# A minibinder against a bacterial pterin-4-alpha-carbinolamine dehydratase

The starting design was a 79-residue minibinder built from beta strands. It sat with one strand paired to a strand of its target, a putative bacterial pterin-4-alpha-carbinolamine dehydratase, and another lying against a neighbouring helix.

Target sequence: MNTTDLVTKSCTPCQGGIPPMACEIAETYLGNVPGWELQDNATKLKRKFQFENFMGAMAFAQKVGILCETEGHHPDICFGWGYCKIVFQTHKINGLHENDFIMAAKVNEISDQ

Starting binder: GLFTVNIYRLSDGSFLVELRDPNGQIFRQIFPPSPNLEVTLRMDDDGNASLYIRDDDGESLFFRAKGKFSFRFIDVDDD

Backbone model:
Amino acid sequence: MNTTDLVTKSCTPCQGGIPPMACEIAETYLGNVPGWELQDNATKLKRKFQFENFMGAMAFAQKVGILCETEGHHPDICFGWGYCKIVFQTHKINGLHENDFIMAAKVNEISDQ
Amino acid sequence: GLFTVNIYRLSDGSFLVELRDPNGQIFRQIFPPSPNLEVTLRMDDDGNASLYIRDDDGESLFFRAKGKFSFRFIDVDDD
Repeated sequence: MNTTDLVTKSCTPCQGGIPPMACEIAETYLGNVPGWELQDNATKLKRKFQFENFMGAMAFAQKVGILCETEGHHPDICFGWGYCKIVFQTHKINGLHENDFIMAAKVNEISDQ
Repeated sequence: GLFTVNIYRLSDGSFLVELRDPNGQIFRQIFPPSPNLEVTLRMDDDGNASLYIRDDDGESLFFRAKGKFSFRFIDVDDD
């Protein structure tokens, strides 16, 4: 699986009642989303994006927000002077799901534009 | 509804944060001069959005409401 394959997928609702993605599997998915890192025992997926100023960081955060509304899967978005940090997690399973990696791939597409 | 958040960078390096709710009610908070102002947005499954704004010196603002936030940044020296 590669980043191109992930970016073409759509998020599906997570019903819960399943275990979160195992760390080994999450690390395999991580190879398909450059720039992202696993956190909190592979229960979160994070990337920090750099910008010249506050305006650039804020504009990026808003684009990500629109994407997440469209896909129905929401991260924590944190921005300040020259940066935007994005953290994905599937709250219903308190860990990672394929949706988190699909979203990370799509965020990378926004970043590459 | 829609909440608007205007963040003004003032000439002395301070930040004025102005939040307007959908009814037009306005809340304002001034953050003293600081190298950074960090904004965190979280959305829960019920459509509630949490807004956290924090400077490097520990001043903070928290707001939680059902709806969406739109942001504008204004550097008063650039206008």

Every structure and outcome described here was computed, with effects on binding read from predicted complexes and their interface scores rather than from measurements.

On the binder's strand 4, V39 and L41 formed backbone hydrogen bonds with the target's F79 and I77. Along the same strand, E38 met the target's C78 and Y83, T40 rested on C78, R42 made a salt bridge with D76, and M43 touched H74. Just before it, the binder's N36 hydrogen-bonded to the target's Y83 and the backbone of W81.

From strand 6, the binder's K68, F71 and F73 spread along the target helix that carries F54, M55, M58, Q62 and E69. The binder's I7 also lay against F54, while its R9, F15 and F73 gathered around the target's W81.

Each variant carried a single edit to the incumbent, the best design up to that point. Edits always name binder residues.

## Strand 4 and its partner strand

The first variant, E38N, underperformed the starting design by a wide margin in silico. The glutamate had packed against the target's C78 and Y83 and hydrogen-bonded to the tyrosine. With asparagine, no reliable binding pose emerged, so there were no new contacts to inspect. Asparagine is polar but shorter and uncharged, which suggests that polarity alone was not enough.

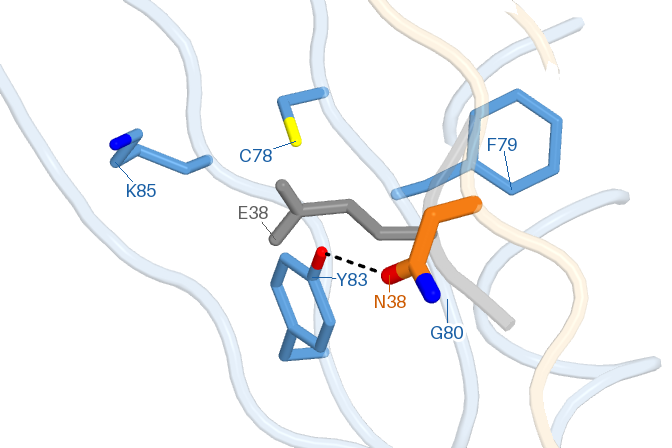
E38N near the target's C78, F79, G80, Y83 and K85, with the old side chain in gray, the new one in orange and target residues in blue. Throughout, dashed lines are the polar contacts of just the one model drawn; the text goes by what most predictions agree on, which may be fewer bonds.

E38L was also predicted to bind far worse. Again the binder could not be placed with confidence. Leucine offers a greasy surface that might suit the target's C78, but its side chain cannot hydrogen-bond to Y83, and losing the carboxylate may have outweighed any packing it could supply.

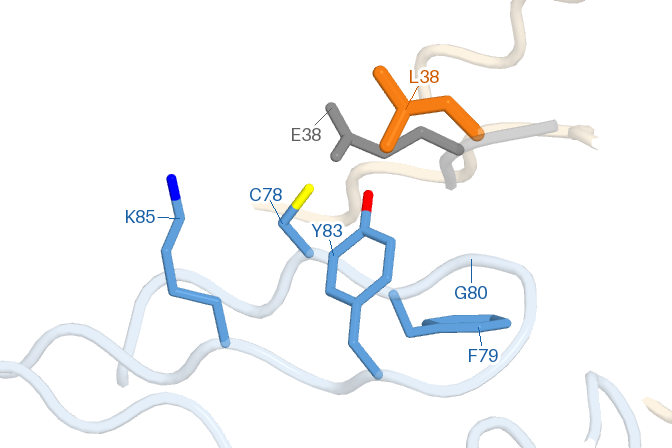
E38L beside the target's C78, F79, G80, Y83 and K85.

With T40L, the modelled interface deteriorated severely. Threonine had rested on the target's C78, between the two binder residues that made the backbone pairing, and the leucine variant had no dependable pose. Threonine is compact and branched at its beta carbon, a shape that favors strands, so a longer side chain may have crowded or loosened this stretch.

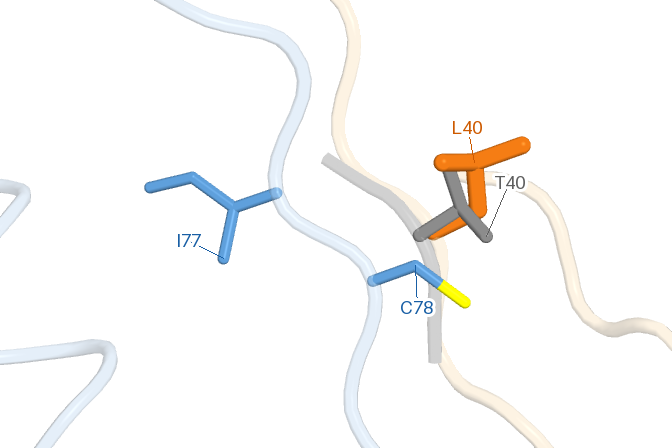
T40L with the target's I77 and C78.

## Strand 6

K68F outperformed the starting design in silico. Lysine had packed only against the target's E69, without a salt bridge despite their opposite charges. Phenylalanine kept that contact and extended over G65 and I66, while the binder's S70 picked up a hydrogen bond to the target's Q62. A glycine leaves an open patch on a helix, and a flat ring probably covered it well, with the isoleucine as a hydrophobic neighbour. This variant became the incumbent.

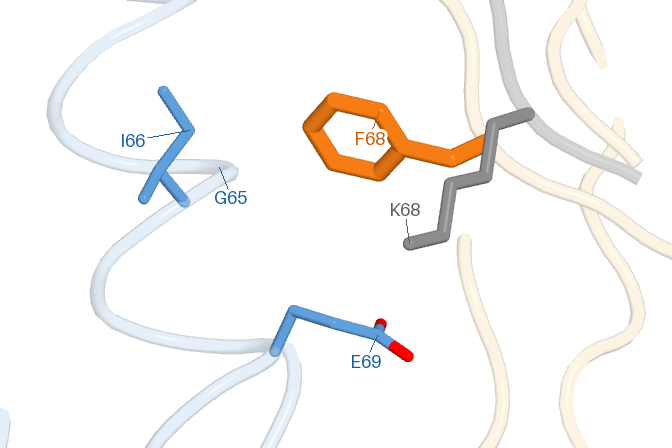
K68F against the target's G65, I66 and E69.

Added to that design, S70L was predicted to bind more tightly still and was carried forward. It gave up the serine's newly formed hydrogen bond to the target's Q62, which leucine only grazed. The contacts do not explain the gain, though they show that this bond was dispensable in the model.

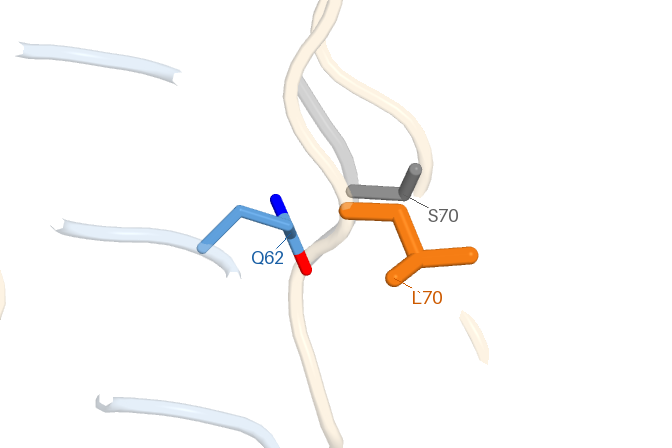
S70L next to the target's Q62.

S60T was predicted to be damaging. Neither serine nor threonine kept up contact with the target, yet the interface shifted. The binder's E38 gained a salt bridge to the target's K85, and T40 regained a contact with C78 that had lapsed in the incumbent. Meanwhile, the binder's N36 lost its hydrogen bonds to W81 and Y83, and F68 came off G65. Those losses may have outweighed the gains, but how an added methyl group caused them is unclear.

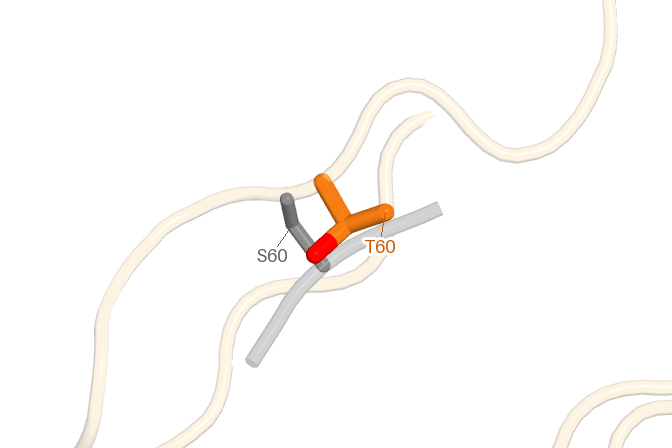
S60T, with the old binder laid onto the new pose and no target residue near enough to draw.

## Around the target's Y83 and W81

The charge reversal E38K was predicted to bind much more weakly than the incumbent. Lysine still lay against the target's C78, but both the packing and the hydrogen bond with Y83 disappeared. The binder's N36 lost its hydrogen bonds too, and R9 left the target's W81, although L37 gained a contact with F54. Lysine cannot accept a hydrogen bond as glutamate does, and its positive charge may have been unwelcome near the target's K85.

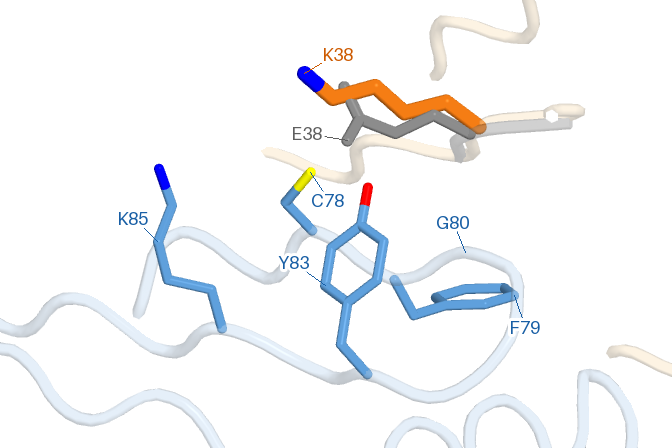
E38K among the target's C78, F79, G80, Y83 and K85.

The modelled interface improved with F15W. Phenylalanine had packed on the target's W81 alone, whereas tryptophan reached both W81 and F54. The binder's F73 lost its own contact with W81, but the larger ring system apparently more than made up for that by spanning the target's two aromatic residues. The incumbent now carried K68F, S70L and F15W.

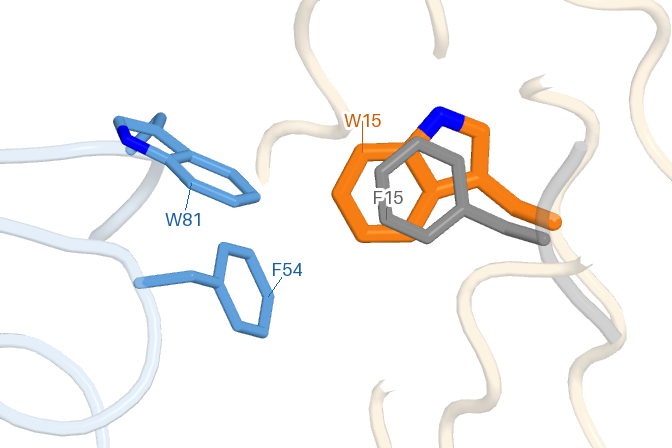
F15W with the target's F54 and W81.

E38D underperformed this new incumbent in silico. Aspartate preserved the negative charge and the hydrogen bond to the target's Y83, but no longer packed against C78 or Y83. The setback was milder than those from asparagine, leucine or lysine. A reasonable reading is that the carboxylate mattered most, while glutamate's extra methylene added useful reach and packing.

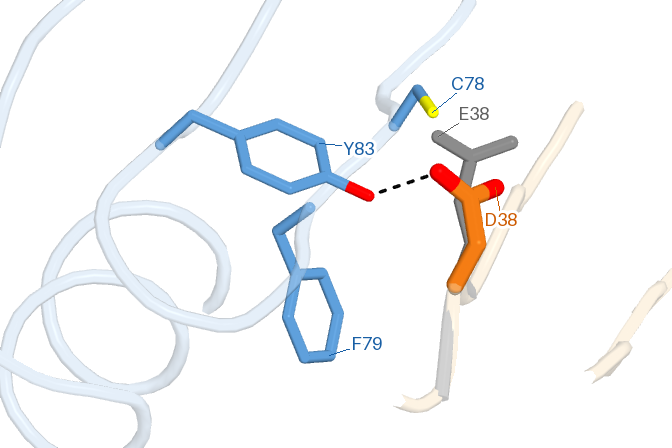
E38D near the target's C78, F79 and Y83.

## The target's helix face

F73Y was predicted to be tolerated, with no real gain or loss. Tyrosine sat on the target's F54, M55 and M58 just as phenylalanine had. The shared ring presumably did the work on this hydrophobic patch, and the hydroxyl found no hydrogen-bond partner on the target. The incumbent kept phenylalanine.

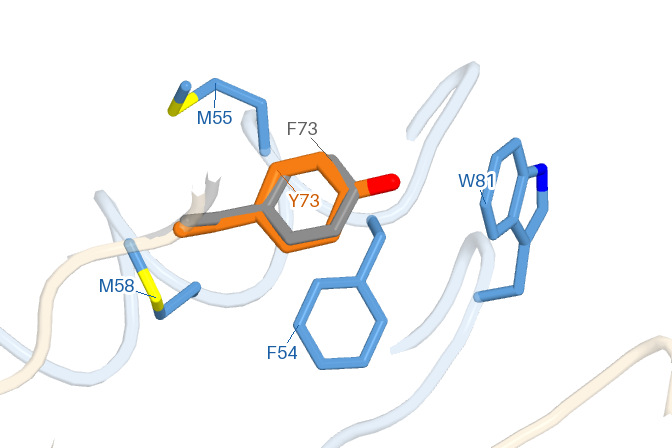
F73Y alongside the target's F54, M55, M58 and W81.

R72N left predicted binding essentially unchanged and was not adopted. Arginine and asparagine each only brushed the target's M58. Side chains alternate sides along a strand, so with the binder's F71 and F73 facing the target, the residue between them probably pointed mostly away.

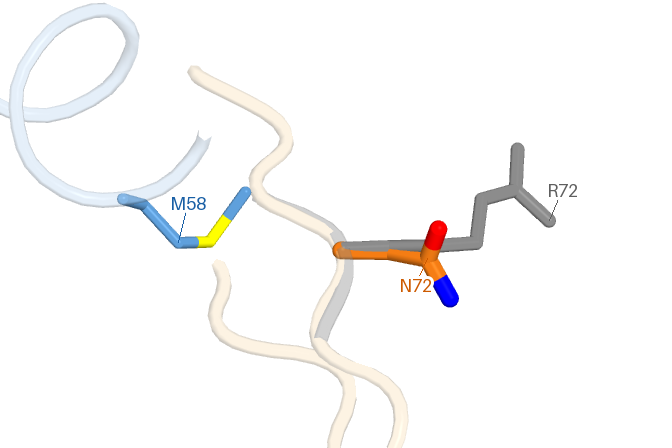
R72N near the target's M58.

F69W was predicted to bind worse. Phenylalanine had made only glancing contact with the target's Q62, and tryptophan formed a hydrogen bond to it through the backbone. However, the binder's F68 slipped off G65, and M43 lost the packing it had by then acquired on the target's P75 and I77. The bulkier ring may have nudged the binder out of its better fit.

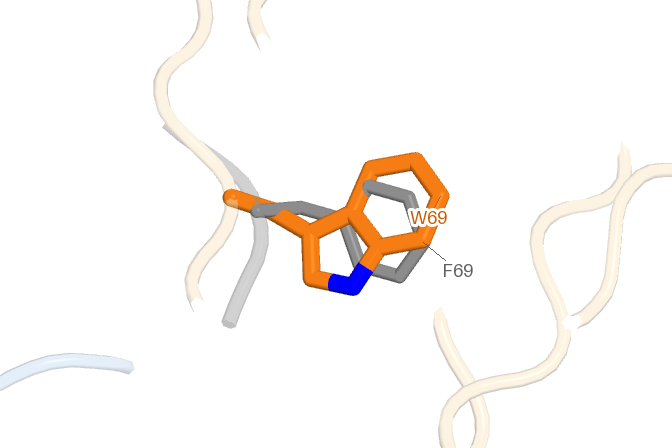
F69W, with no target residue close enough to be shown.

The modelled interface also deteriorated with I7F. Both side chains packed on the target's F54. In the variant, the binder's N36 and F73 gained packing against W81, and F69 made a backbone hydrogen bond to Q62, but M43 again parted from P75 and I77. The ring may have tilted the binder, bringing one end closer at the other's expense.

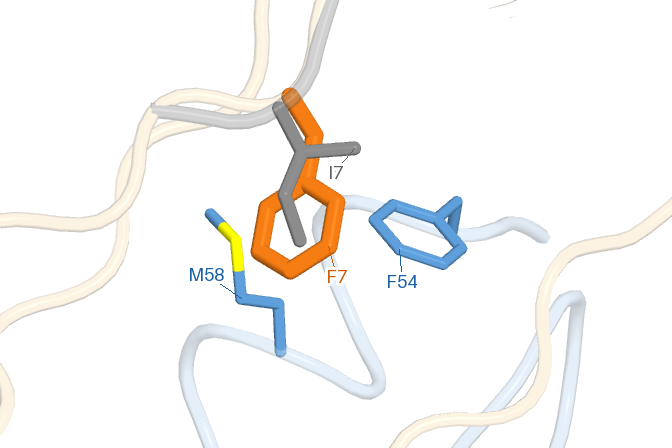
I7F facing the target's F54 and M58.

## Strand 4 and the binder's loops

E38V underperformed heavily in silico. In place of glutamate's packing and hydrogen bond, valine merely skimmed the target's C78, F79 and Y83. The binder's N36 gained packing on W81 but lost its own hydrogen bond to Y83. Valine suits a strand, yet it is short and has no carboxylate, so it probably lacked both features that this position seemed to need.

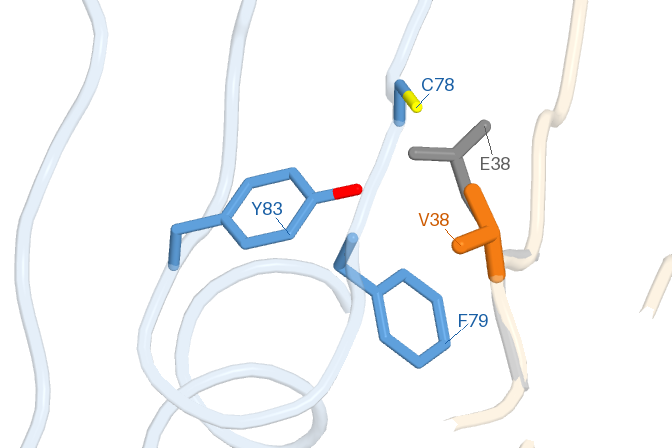
E38V by the target's C78, F79 and Y83.

N36I was predicted to be highly damaging. The asparagine had hydrogen-bonded to the target's Y83 and the backbone of W81, whereas isoleucine made no lasting contact. Farther along, the binder's M43 came away from P75 and I77. An amide can both donate and accept hydrogen bonds, and removing it likely cost the strand pairing an anchor at this end.

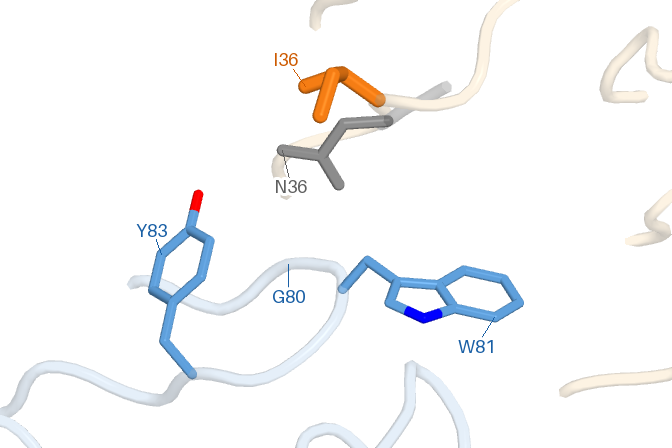
N36I near the target's G80, W81 and Y83.

D78N performed about as well as the incumbent in silico and was not kept. At this position near the binder's C-terminus, neither residue had a stable contact with the target, so removing the charge probably had little to disturb.

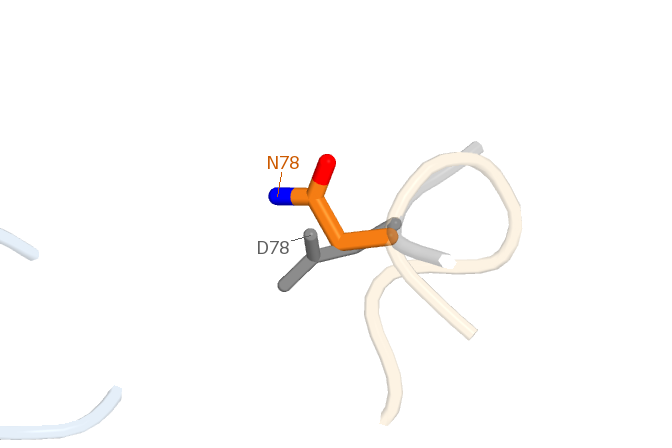
D78N, with no target residue within drawing range.

## The whole interface

The best design overall combined K68F, S70L and F15W. It was predicted to bind far better than the starting design, and its interface was modelled with confidence.

Final binder: GLFTVNIYRLSDGSWLVELRDPNGQIFRQIFPPSPNLEVTLRMDDDGNASLYIRDDDGESLFFRAKGFFLFRFIDVDDD

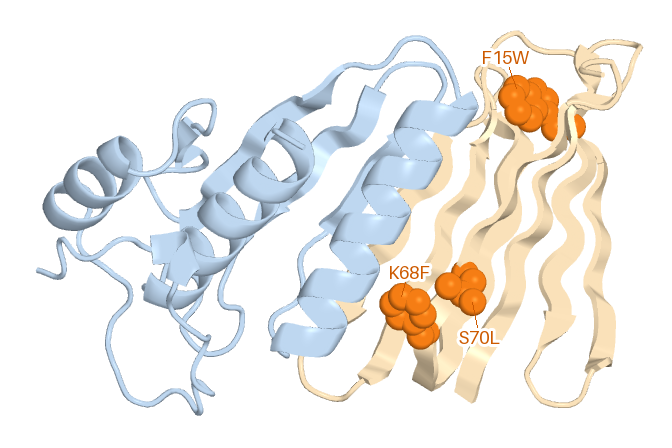
The whole final complex, with the target in pale blue, the binder in pale orange and the side chains that differ from the start as orange spheres.

## What this target wants from a binder

The predictions favor a binder strand paired with the target's I77 and F79, as V39 and L41 were, with precise polar groups at one end. Asparagine at binder position 36 and glutamate at 38 served the target's W81 backbone and Y83, and every replacement tried was predicted to weaken binding. Position 40 preferred compact threonine to leucine. At the other end, the binder's R42 paired with D76 and M43 covered H74, P75 and I77, though neither was edited.

On the helix side, the models favor well-placed aromatic rings: phenylalanine at binder position 68 over the target's G65, I66 and E69, tryptophan at 15 across F54 and W81, and phenylalanine or tyrosine at 73 on F54, M55 and M58. The binder's F71, never varied, lay on M58 and F79. Leucine was preferred to serine at 70 for reasons the contacts left open, while positions 72 and 78 each tolerated asparagine.

The predictions argue against hydrophobic replacements at binder positions 36 and 38, a shorter or positive side chain at 38, and extra bulk at 7, 40, 60 or 69. Several of those edits added contacts while undoing others, so the modelled fit is best judged across the whole interface.